Tuning a minibinder against the YjcQ protein

The starting design is a 94-residue helical minibinder that lays its third helix against the YjcQ protein from Clostridium, with some support from its fourth. Every structure described here comes from computation, and anything called an effect on binding is likewise a prediction rather than a measurement.

Target sequence: MNKNFKEIMIKVLKDIGEGKEPKYNRYSVSEGYFSSILDYIRNKDFARGMSVIRSSKTSSERVSGYMNPYLTRSGVTYLNKNI

Starting design: DLAELRRLKDEIVANPNISRRGLMRIARRMIRALGRMIRALPPSLKWDKRFLKVRRRQVRDILRELRSLGATRRGIRRRRALAIQIREIVDDIT

The predicted pose of the binder on its target:
């Protein structure tokens, strides 16, 4: 994971932990890049409550948006160690 | 208080047909235990406190829904799903 990806992911996790909706335009990244960050968060189980929005038939399924995102124990541990 | 959360989960596991009122009593006890755990954490552990506050809110939401469930087939299925959610919350905390 490169330094820029990690920095943005930490901002996303902090926003989730503060109860803010993480939206791609808040972080000055493309929607695709943001989706990859959300995918990583989901795969590591750092957060839950994120909705999966099917894109048009031109691309793979993407994680975007939220329903009521919240940090897991793992997400809290990661934040405590990396901030 | 972790031991209390574990005991409450074990009660659900031991009784897969737990009544709506039984599950509500468990939820109320969980809310109280989580409150004590939140107050016991130092202010410097803000992410840990926020994590527990979110879990307590999730249990409060489950309790609210349990109050409105009927004895229908759909109500029984939902009660069982809510019991599973409670177990998952305890697993993530403990």
């Amino acid at each position: 994971m490169n330094k820029n990806f990690k920095e943005i992911m930490i901002k996303v996790l902090k926003d989730i932990g503060e109860g803010k909706e993480p939206k791609y335009n808040r972080y000055s990244v493309s929607e695709g890049y943001f989706s990859s960050i959300l995918d990583y968060i989901r795969n590591k189980d750092f957060a839950r409550g994120m909705s999966v929005i099917r894109s048009s038939k031109t691309s793979s399924e993407r994680v975007s948006g939220y329903m009521n995102p919240y940090l897991t124990r793992s997400g809290v541990t990661y934040l405590n160690k990396n901030i | 208080d972790l031991a209390e959360l574990r005991r409450l989960k074990d009660e659900i596991v031991a009784n897969p047909n737990i009544s709506r009122r039984g599950l509500m009593r468990i939820a109320r006890r969980m809310i109280r235990a989580l409150g004590r755990m939140i107050r016991a954490l130092p202010p410097s552990l803000k992410w840990d406190k926020r994590f527990l506050k979110v879990r307590r809110r999730q249990v409060r939401d489950i309790l609210r829904e349990l109050r409105s469930l009927g004895a229908t087939r759909r109500g029984i299925r939902r009660r069982r799903a809510l019991a599973i959610q409670i177990r998952e919350i305890v697993d993530d905390i403990t």

On the binder's third helix, Trp47 rests among the target's Lys14, Gly17, Glu18, Leu79 and Ile83, and Phe51 lies over the target's Thr72, Arg73 and Val76. The binder's Asp48 and Arg50 add polar contacts, and its Val54 and Arg55 lean on the target's Tyr70. From the fourth helix, Asp92 and Ile93 reach the target's Arg73. Each mutant changes the binder and is compared with the reference, the best design up to that point.

The first mutant is Val54Trp/Arg55Glu. Both original residues touch the target's Tyr70, and Arg55 also sits near the target's Arg48, a like charge. The predicted effect is strongly negative, and the mutant cannot be placed on the target with confidence. Reversing the charge looks attractive on paper, but the bulky tryptophan may not fit beside Tyr70, or glutamate may cover that ring less well than arginine.

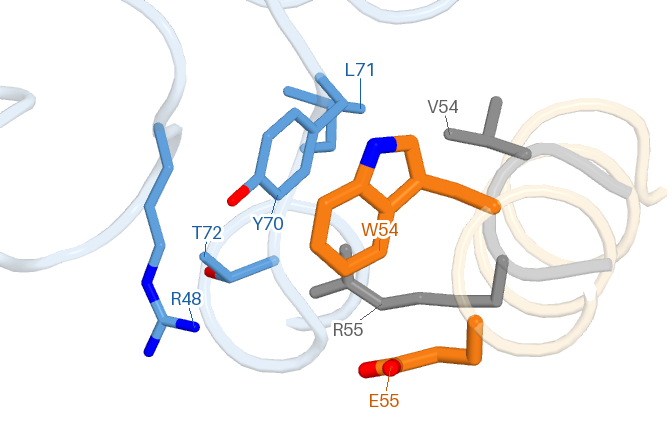
Val54Trp/Arg55Glu near the target's Arg48, Tyr70, Leu71 and Thr72, with old side chains in gray, new ones in orange and target residues in blue. Dashes in these pictures mark polar contacts in a single prediction; the discussion ignores those that don't recur across predictions.

Phe51Glu/Asp92Lys replaces the ring lying over the target's Thr72, Arg73 and Val76, along with an aspartate that touches Thr72 and hydrogen-bonds to the backbone of Arg73. Here too the predicted effect is strongly negative, with no reliable bound structure. Glutamate would put a charge on a largely nonpolar patch, and lysine would bring a positive charge toward Arg73. Either could be enough.

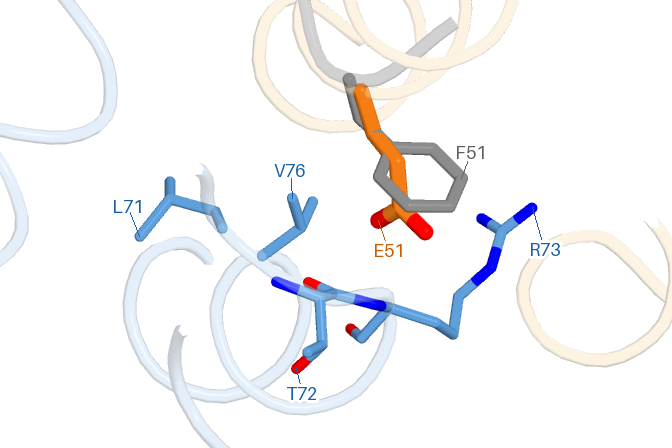
Phe51Glu, laid onto the reference's pose, beside the target's Leu71, Thr72, Arg73 and Val76.

Trp47Asp/Ile93Tyr changes the tryptophan that spans the target from Lys14 to Ile83, and the isoleucine whose backbone hydrogen-bonds to the target's Arg73. The pair has a large negative predicted effect and leaves the docking uncertain. The likelier cause is aspartate, which is small, charged and poorly suited to covering the target's Leu79 and Ile83, though the tyrosine may contribute.

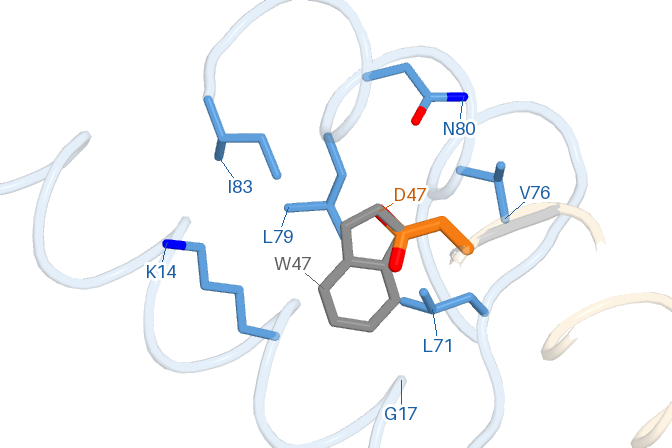
Trp47Asp, laid onto the reference's pose, among target residues including Lys14, Gly17, Leu79 and Ile83.

Leu41Thr alters a binder loop residue that has no lasting contact with the target. The predicted effect is strongly positive, and this mutant becomes the reference. Threonine makes no lasting contact either, so the contacts do not explain the gain. Perhaps the smaller, more polar residue changes how the loop sets up the third helix.

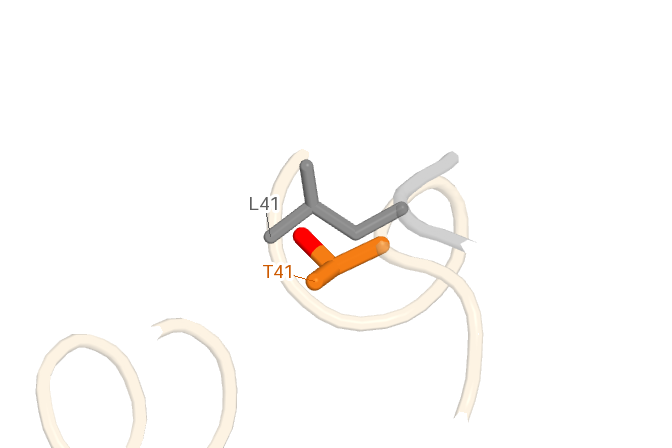
Leu41Thr, with no target residue near enough to be drawn.

Next comes Arg50His. The binder's Arg50 began with a hydrogen bond to the backbone of the target's Gly17, but in the current reference it only grazes Gly17, Glu18 and Gly19. The mutation has a strongly negative predicted effect, and no dependable complex emerges. Such light contacts hardly account for that, although a rigid, polar ring may fit badly at this edge of the site.

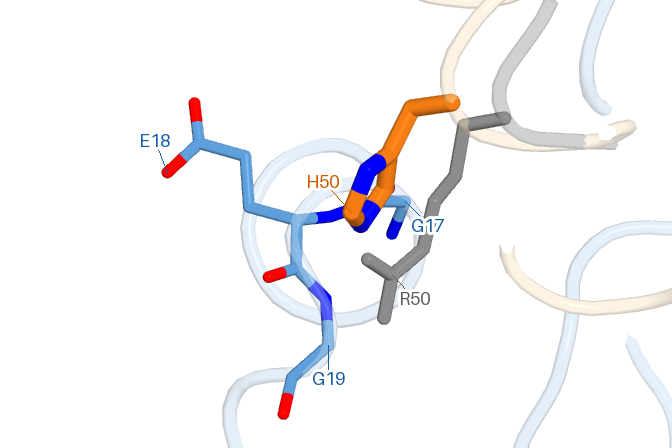
Arg50His beside the target's Gly17, Glu18 and Gly19.

Arg50Ala/Ile93Asn trims the same arginine and replaces Ile93, which now only brushes the target's Arg73. The predicted effect is negative. Ala50 keeps a faint contact with the target's Gly17, and Asn93 brushes Arg73 much as isoleucine did. Alanine may be too short to cover this edge, but the asparagine could equally be responsible.

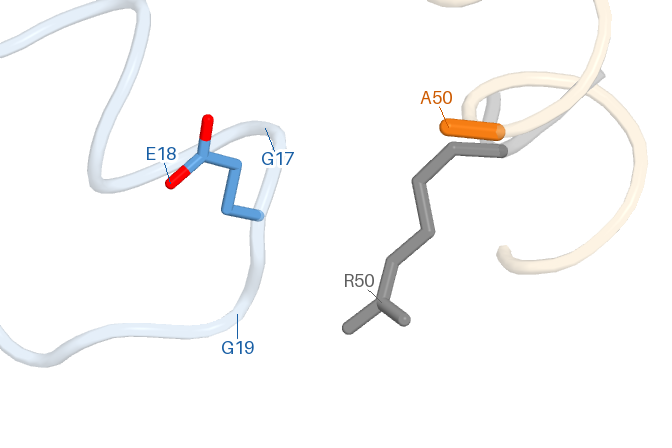
Arg50Ala next to the target's Gly17, Glu18 and Gly19.

Trp47His/Phe51Pro changes both of the binder's interface aromatics, one against the target's Leu79 and Ile83 and the other against its Thr72, Arg73 and Val76. The result is a large negative predicted effect, with no trustworthy placement. Histidine offers less nonpolar surface than tryptophan, while proline removes the other aromatic ring and probably distorts the helix that carries both.

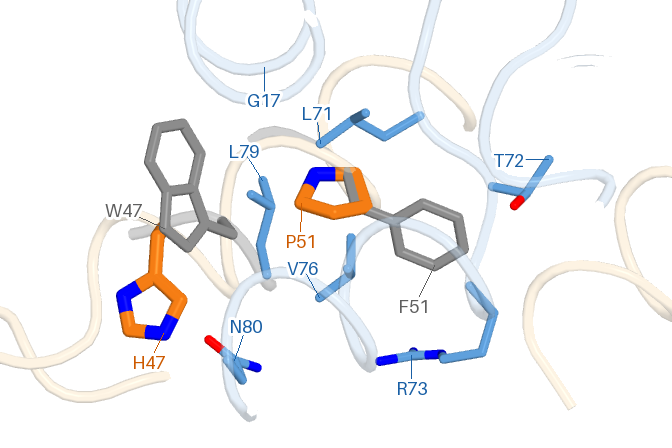
Trp47His/Phe51Pro, laid onto the reference's pose, near target residues including Gly17, Thr72, Arg73, Val76 and Leu79.

In Asp48Asn/Arg50Leu, the binder gives up an aspartate that forms a salt bridge with the target's Arg73 and a hydrogen bond to its Asn80, plus the arginine that skims Gly17, Glu18 and Gly19. The predicted effect is positive, and both mutations join Leu41Thr in the reference. Asn48 keeps the hydrogen bond without the salt bridge, and Leu50 lightly touches Gly17 and Glu18. The salt bridge seems dispensable, as exposed ones often are, and leucine suits a helix well. Which mutation supplies the gain is unresolved.

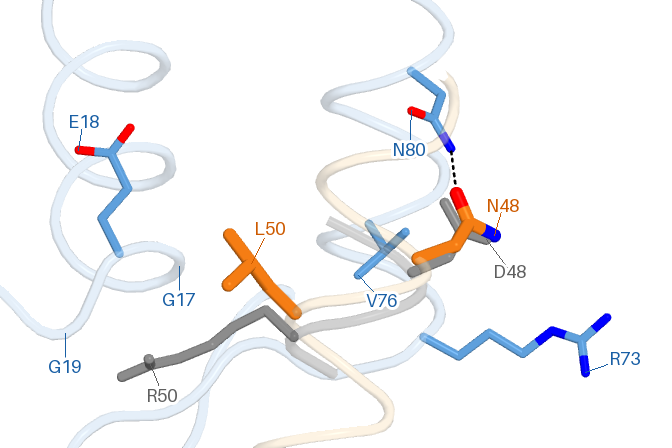
Asp48Asn/Arg50Leu with the target's Gly17, Glu18, Arg73, Val76 and Asn80.

Trp47Met puts a flexible nonpolar chain in place of the ring that touches the target's Lys14, Gly17, Glu18, Leu79 and Ile83. On its own, this mutation has a negative predicted effect. Methionine still meets Gly17, Glu18 and Leu79, but loses Lys14 and Ile83. Being hydrophobic is apparently not enough here, and a broad ring probably spans the site better.

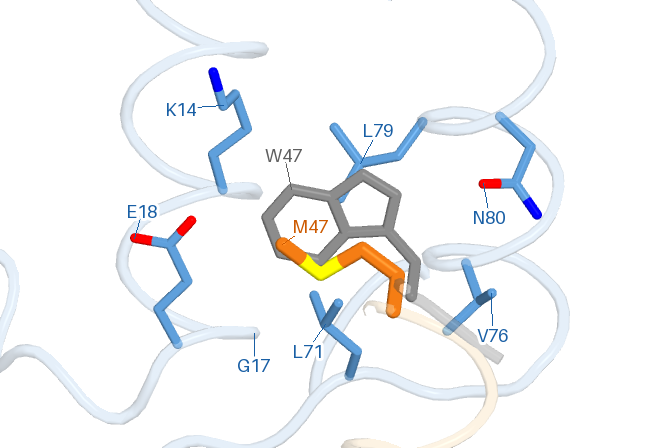
Trp47Met among target residues including Lys14, Gly17, Glu18 and Leu79.

Pro43Ser changes another binder loop residue that stays clear of the target. The predicted effect is neutral, so the reference keeps its proline. Serine also stays clear, and the loop appears not to need proline's rigidity at this position.

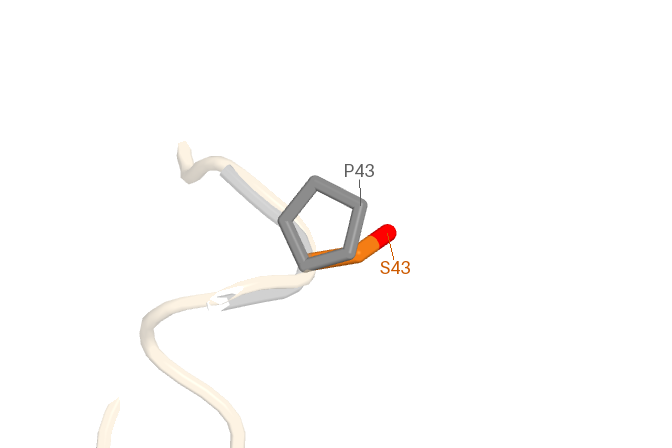
Pro43Ser, with no target residue close enough to appear.

Leu50Val/Gln58Met alters two marginal contacts, Leu50 with the target's Gly17 and Glu18, and Gln58 with its Tyr70. Together they give a negative predicted effect. Val50 sits more firmly on Gly17 and Met58 on Tyr70, while the binder's Trp47 gains contact with the target's Val76. The binder's Arg55 hydrogen-bonds to the backbone of the target's Leu71 and is no longer close to Arg48. However, the binder's Asp92 loses both its contact with Thr72 and its hydrogen bond to the Arg73 backbone. The local gains may come at the cost of the fourth helix's hold, and valine is also a poorer helix former than leucine.

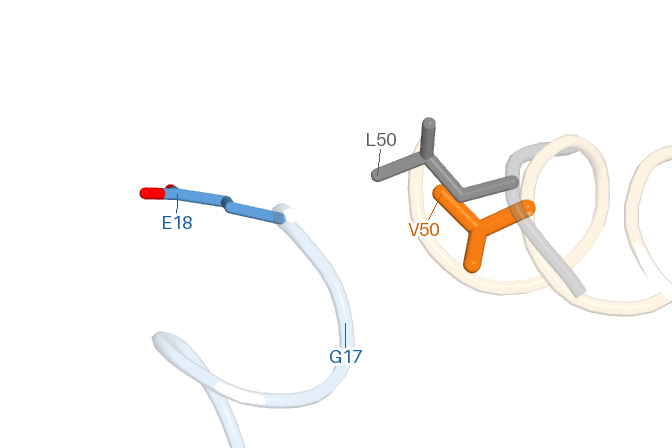
Leu50Val beside the target's Gly17 and Glu18.

Trp47Tyr/Phe51Tyr places tyrosine at both aromatic positions, the one stretching from the target's Lys14 to Ile83 and the one over its Thr72, Arg73 and Val76. The predicted effect is positive, and the reference takes on both tyrosines. Tyr47 keeps Lys14, Leu79 and Ile83, gives up Gly17 and now hydrogen-bonds to the target's Glu18. Tyr51 keeps the phenylalanine's contacts and adds the target's Leu71. Tyrosine plausibly suits these spots because its ring covers nonpolar surface while its hydroxyl can meet polar neighbors.

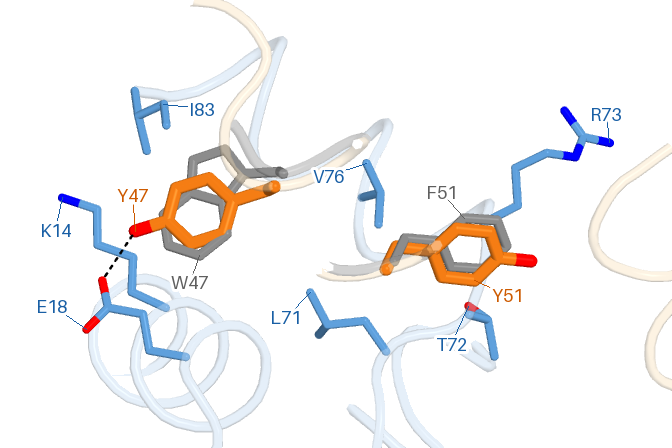
Trp47Tyr/Phe51Tyr with the target's Lys14, Glu18, Leu71, Thr72, Arg73, Val76 and Ile83.

Lys46Met/Gln58Lys removes a binder lysine that lies against the target's Glu18 and forms a salt bridge with it, and changes the glutamine that just reaches the target's Tyr70. The predicted effect is sharply negative, and the binder's position becomes uncertain. Methionine cannot make the salt bridge, and Lys58 adds positive charge near the binder's Arg55, which already faces the target's Arg48. Both are plausible causes.

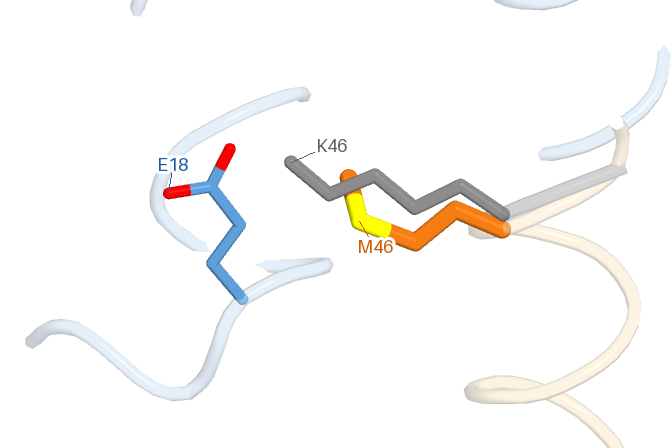
Lys46Met next to the target's Glu18.

Tyr47Trp/Tyr51Gln replaces the tyrosine that hydrogen-bonds to the target's Glu18 and the one covering its Leu71, Thr72, Arg73 and Val76. A strongly negative predicted effect follows, without a convincing docked structure. Earlier references carried Trp47 and docked well, so suspicion falls mainly on Gln51, which has no ring to cover that patch.

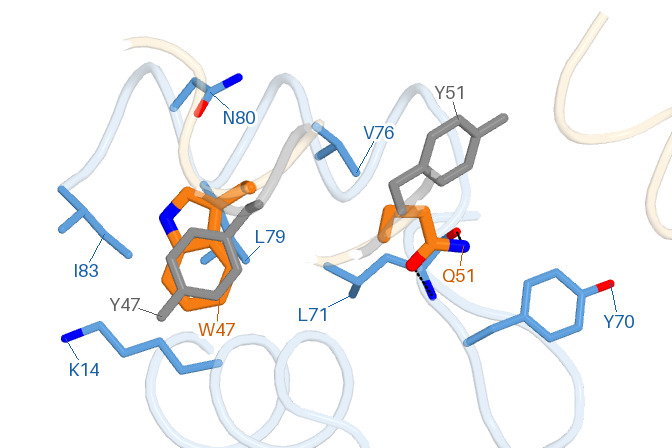
Tyr47Trp/Tyr51Gln near target residues including Lys14, Leu71, Val76, Leu79 and Ile83.

Asn48Asp/Tyr51Phe restores two starting residues. In the reference, Asn48 touches the target's Val76 and hydrogen-bonds to its Asn80, while Tyr51 extends to its Leu71. The predicted effect of this reversal is negative. Asp48 keeps the asparagine's contacts and regains the salt bridge with the target's Arg73, but Phe51 loses Leu71. The salt bridge apparently does not make up for the shorter reach at position 51.

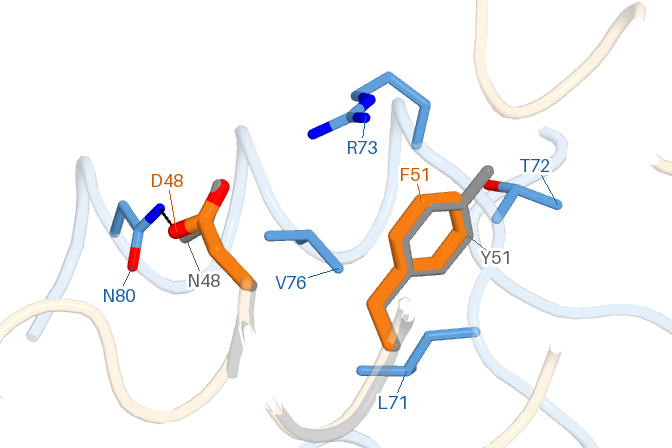
Asn48Asp/Tyr51Phe with the target's Leu71, Thr72, Arg73, Val76 and Asn80.

Tyr51Phe alone removes just the hydroxyl from the ring lying across the target's Leu71, Thr72, Arg73 and Val76. This also has a negative predicted effect. The Leu71 contact disappears while the others remain, which suggests that tyrosine's extra reach is what helps. It also means the previous mutant's loss need not be blamed on Asp48.

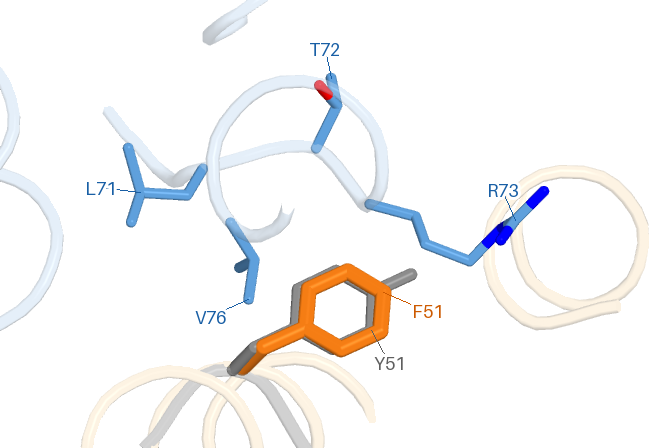
Tyr51Phe against the target's Leu71, Thr72, Arg73 and Val76.

Asn48Leu/Tyr51Gln changes the asparagine that meets the target's Val76 and Asn80, together with the tyrosine spanning Leu71 to Val76. The predicted effect is large and negative, and the complex cannot be modelled reliably. Leucine's side chain cannot hydrogen-bond to Asn80, and glutamine again leaves position 51 without a ring. Every mutant lacking an aromatic there has fared this way, although each carried a second mutation.

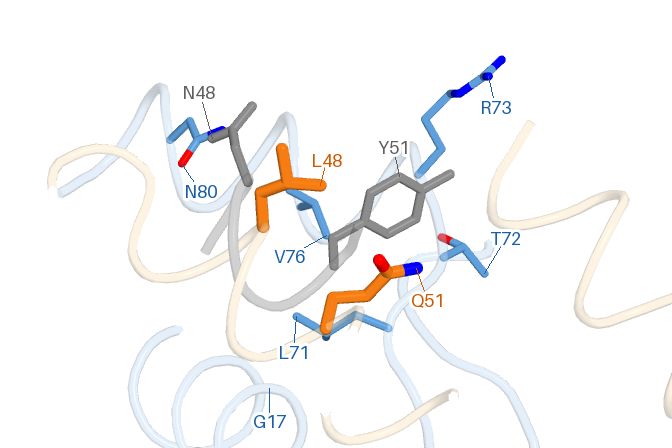
Asn48Leu/Tyr51Gln near target residues including Leu71, Thr72, Arg73, Val76 and Asn80.

The best design overall is Leu41Thr/Trp47Tyr/Asp48Asn/Arg50Leu/Phe51Tyr. Its interface is modelled with confidence, and its predicted binding is far better than that of the starting design.

Final design: DLAELRRLKDEIVANPNISRRGLMRIARRMIRALGRMIRATPPSLKYNKLYLKVRRRQVRDILRELRSLGATRRGIRRRRALAIQIREIVDDIT

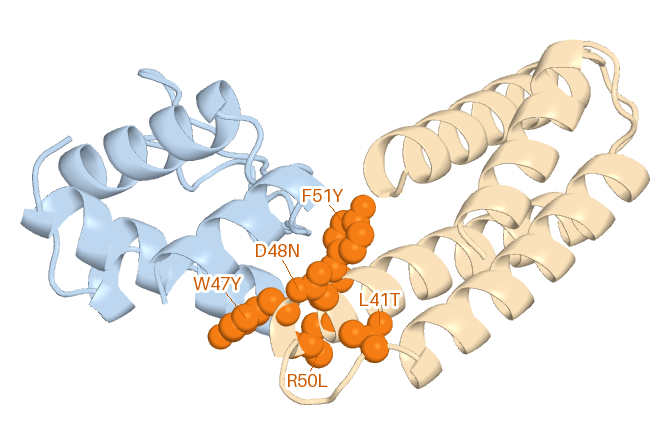
The whole final complex, with the target in pale blue, the binder in pale orange and the side chains that differ from the start as orange spheres.

Against this target, the predictions favor a helix presenting aromatic side chains at binder positions 47 and 51. Tyrosine at 51 covers the target's Leu71, Thr72, Arg73 and Val76, and does better than phenylalanine. Position 47 takes tyrosine or tryptophan against the target's Lys14, Leu79 and Ile83, with tyrosine adding a hydrogen bond to Glu18. Position 48 appears to need a small hydrogen-bonding partner for the target's Asn80, but no charge.

Around that core, the favored binder has Lys46 paired with the target's Glu18, Leu50 at the same edge, Val54 and Arg55 on the target's Tyr70, and Asp92 at the backbone of its Arg73. Support for these comes mostly from paired mutations, so it is less certain. Threonine at loop position 41 is strongly favored despite lying off the interface. The predictions argue against giving up either aromatic ring, putting histidine at 50, or gaining contacts at the rim while losing those of the fourth helix.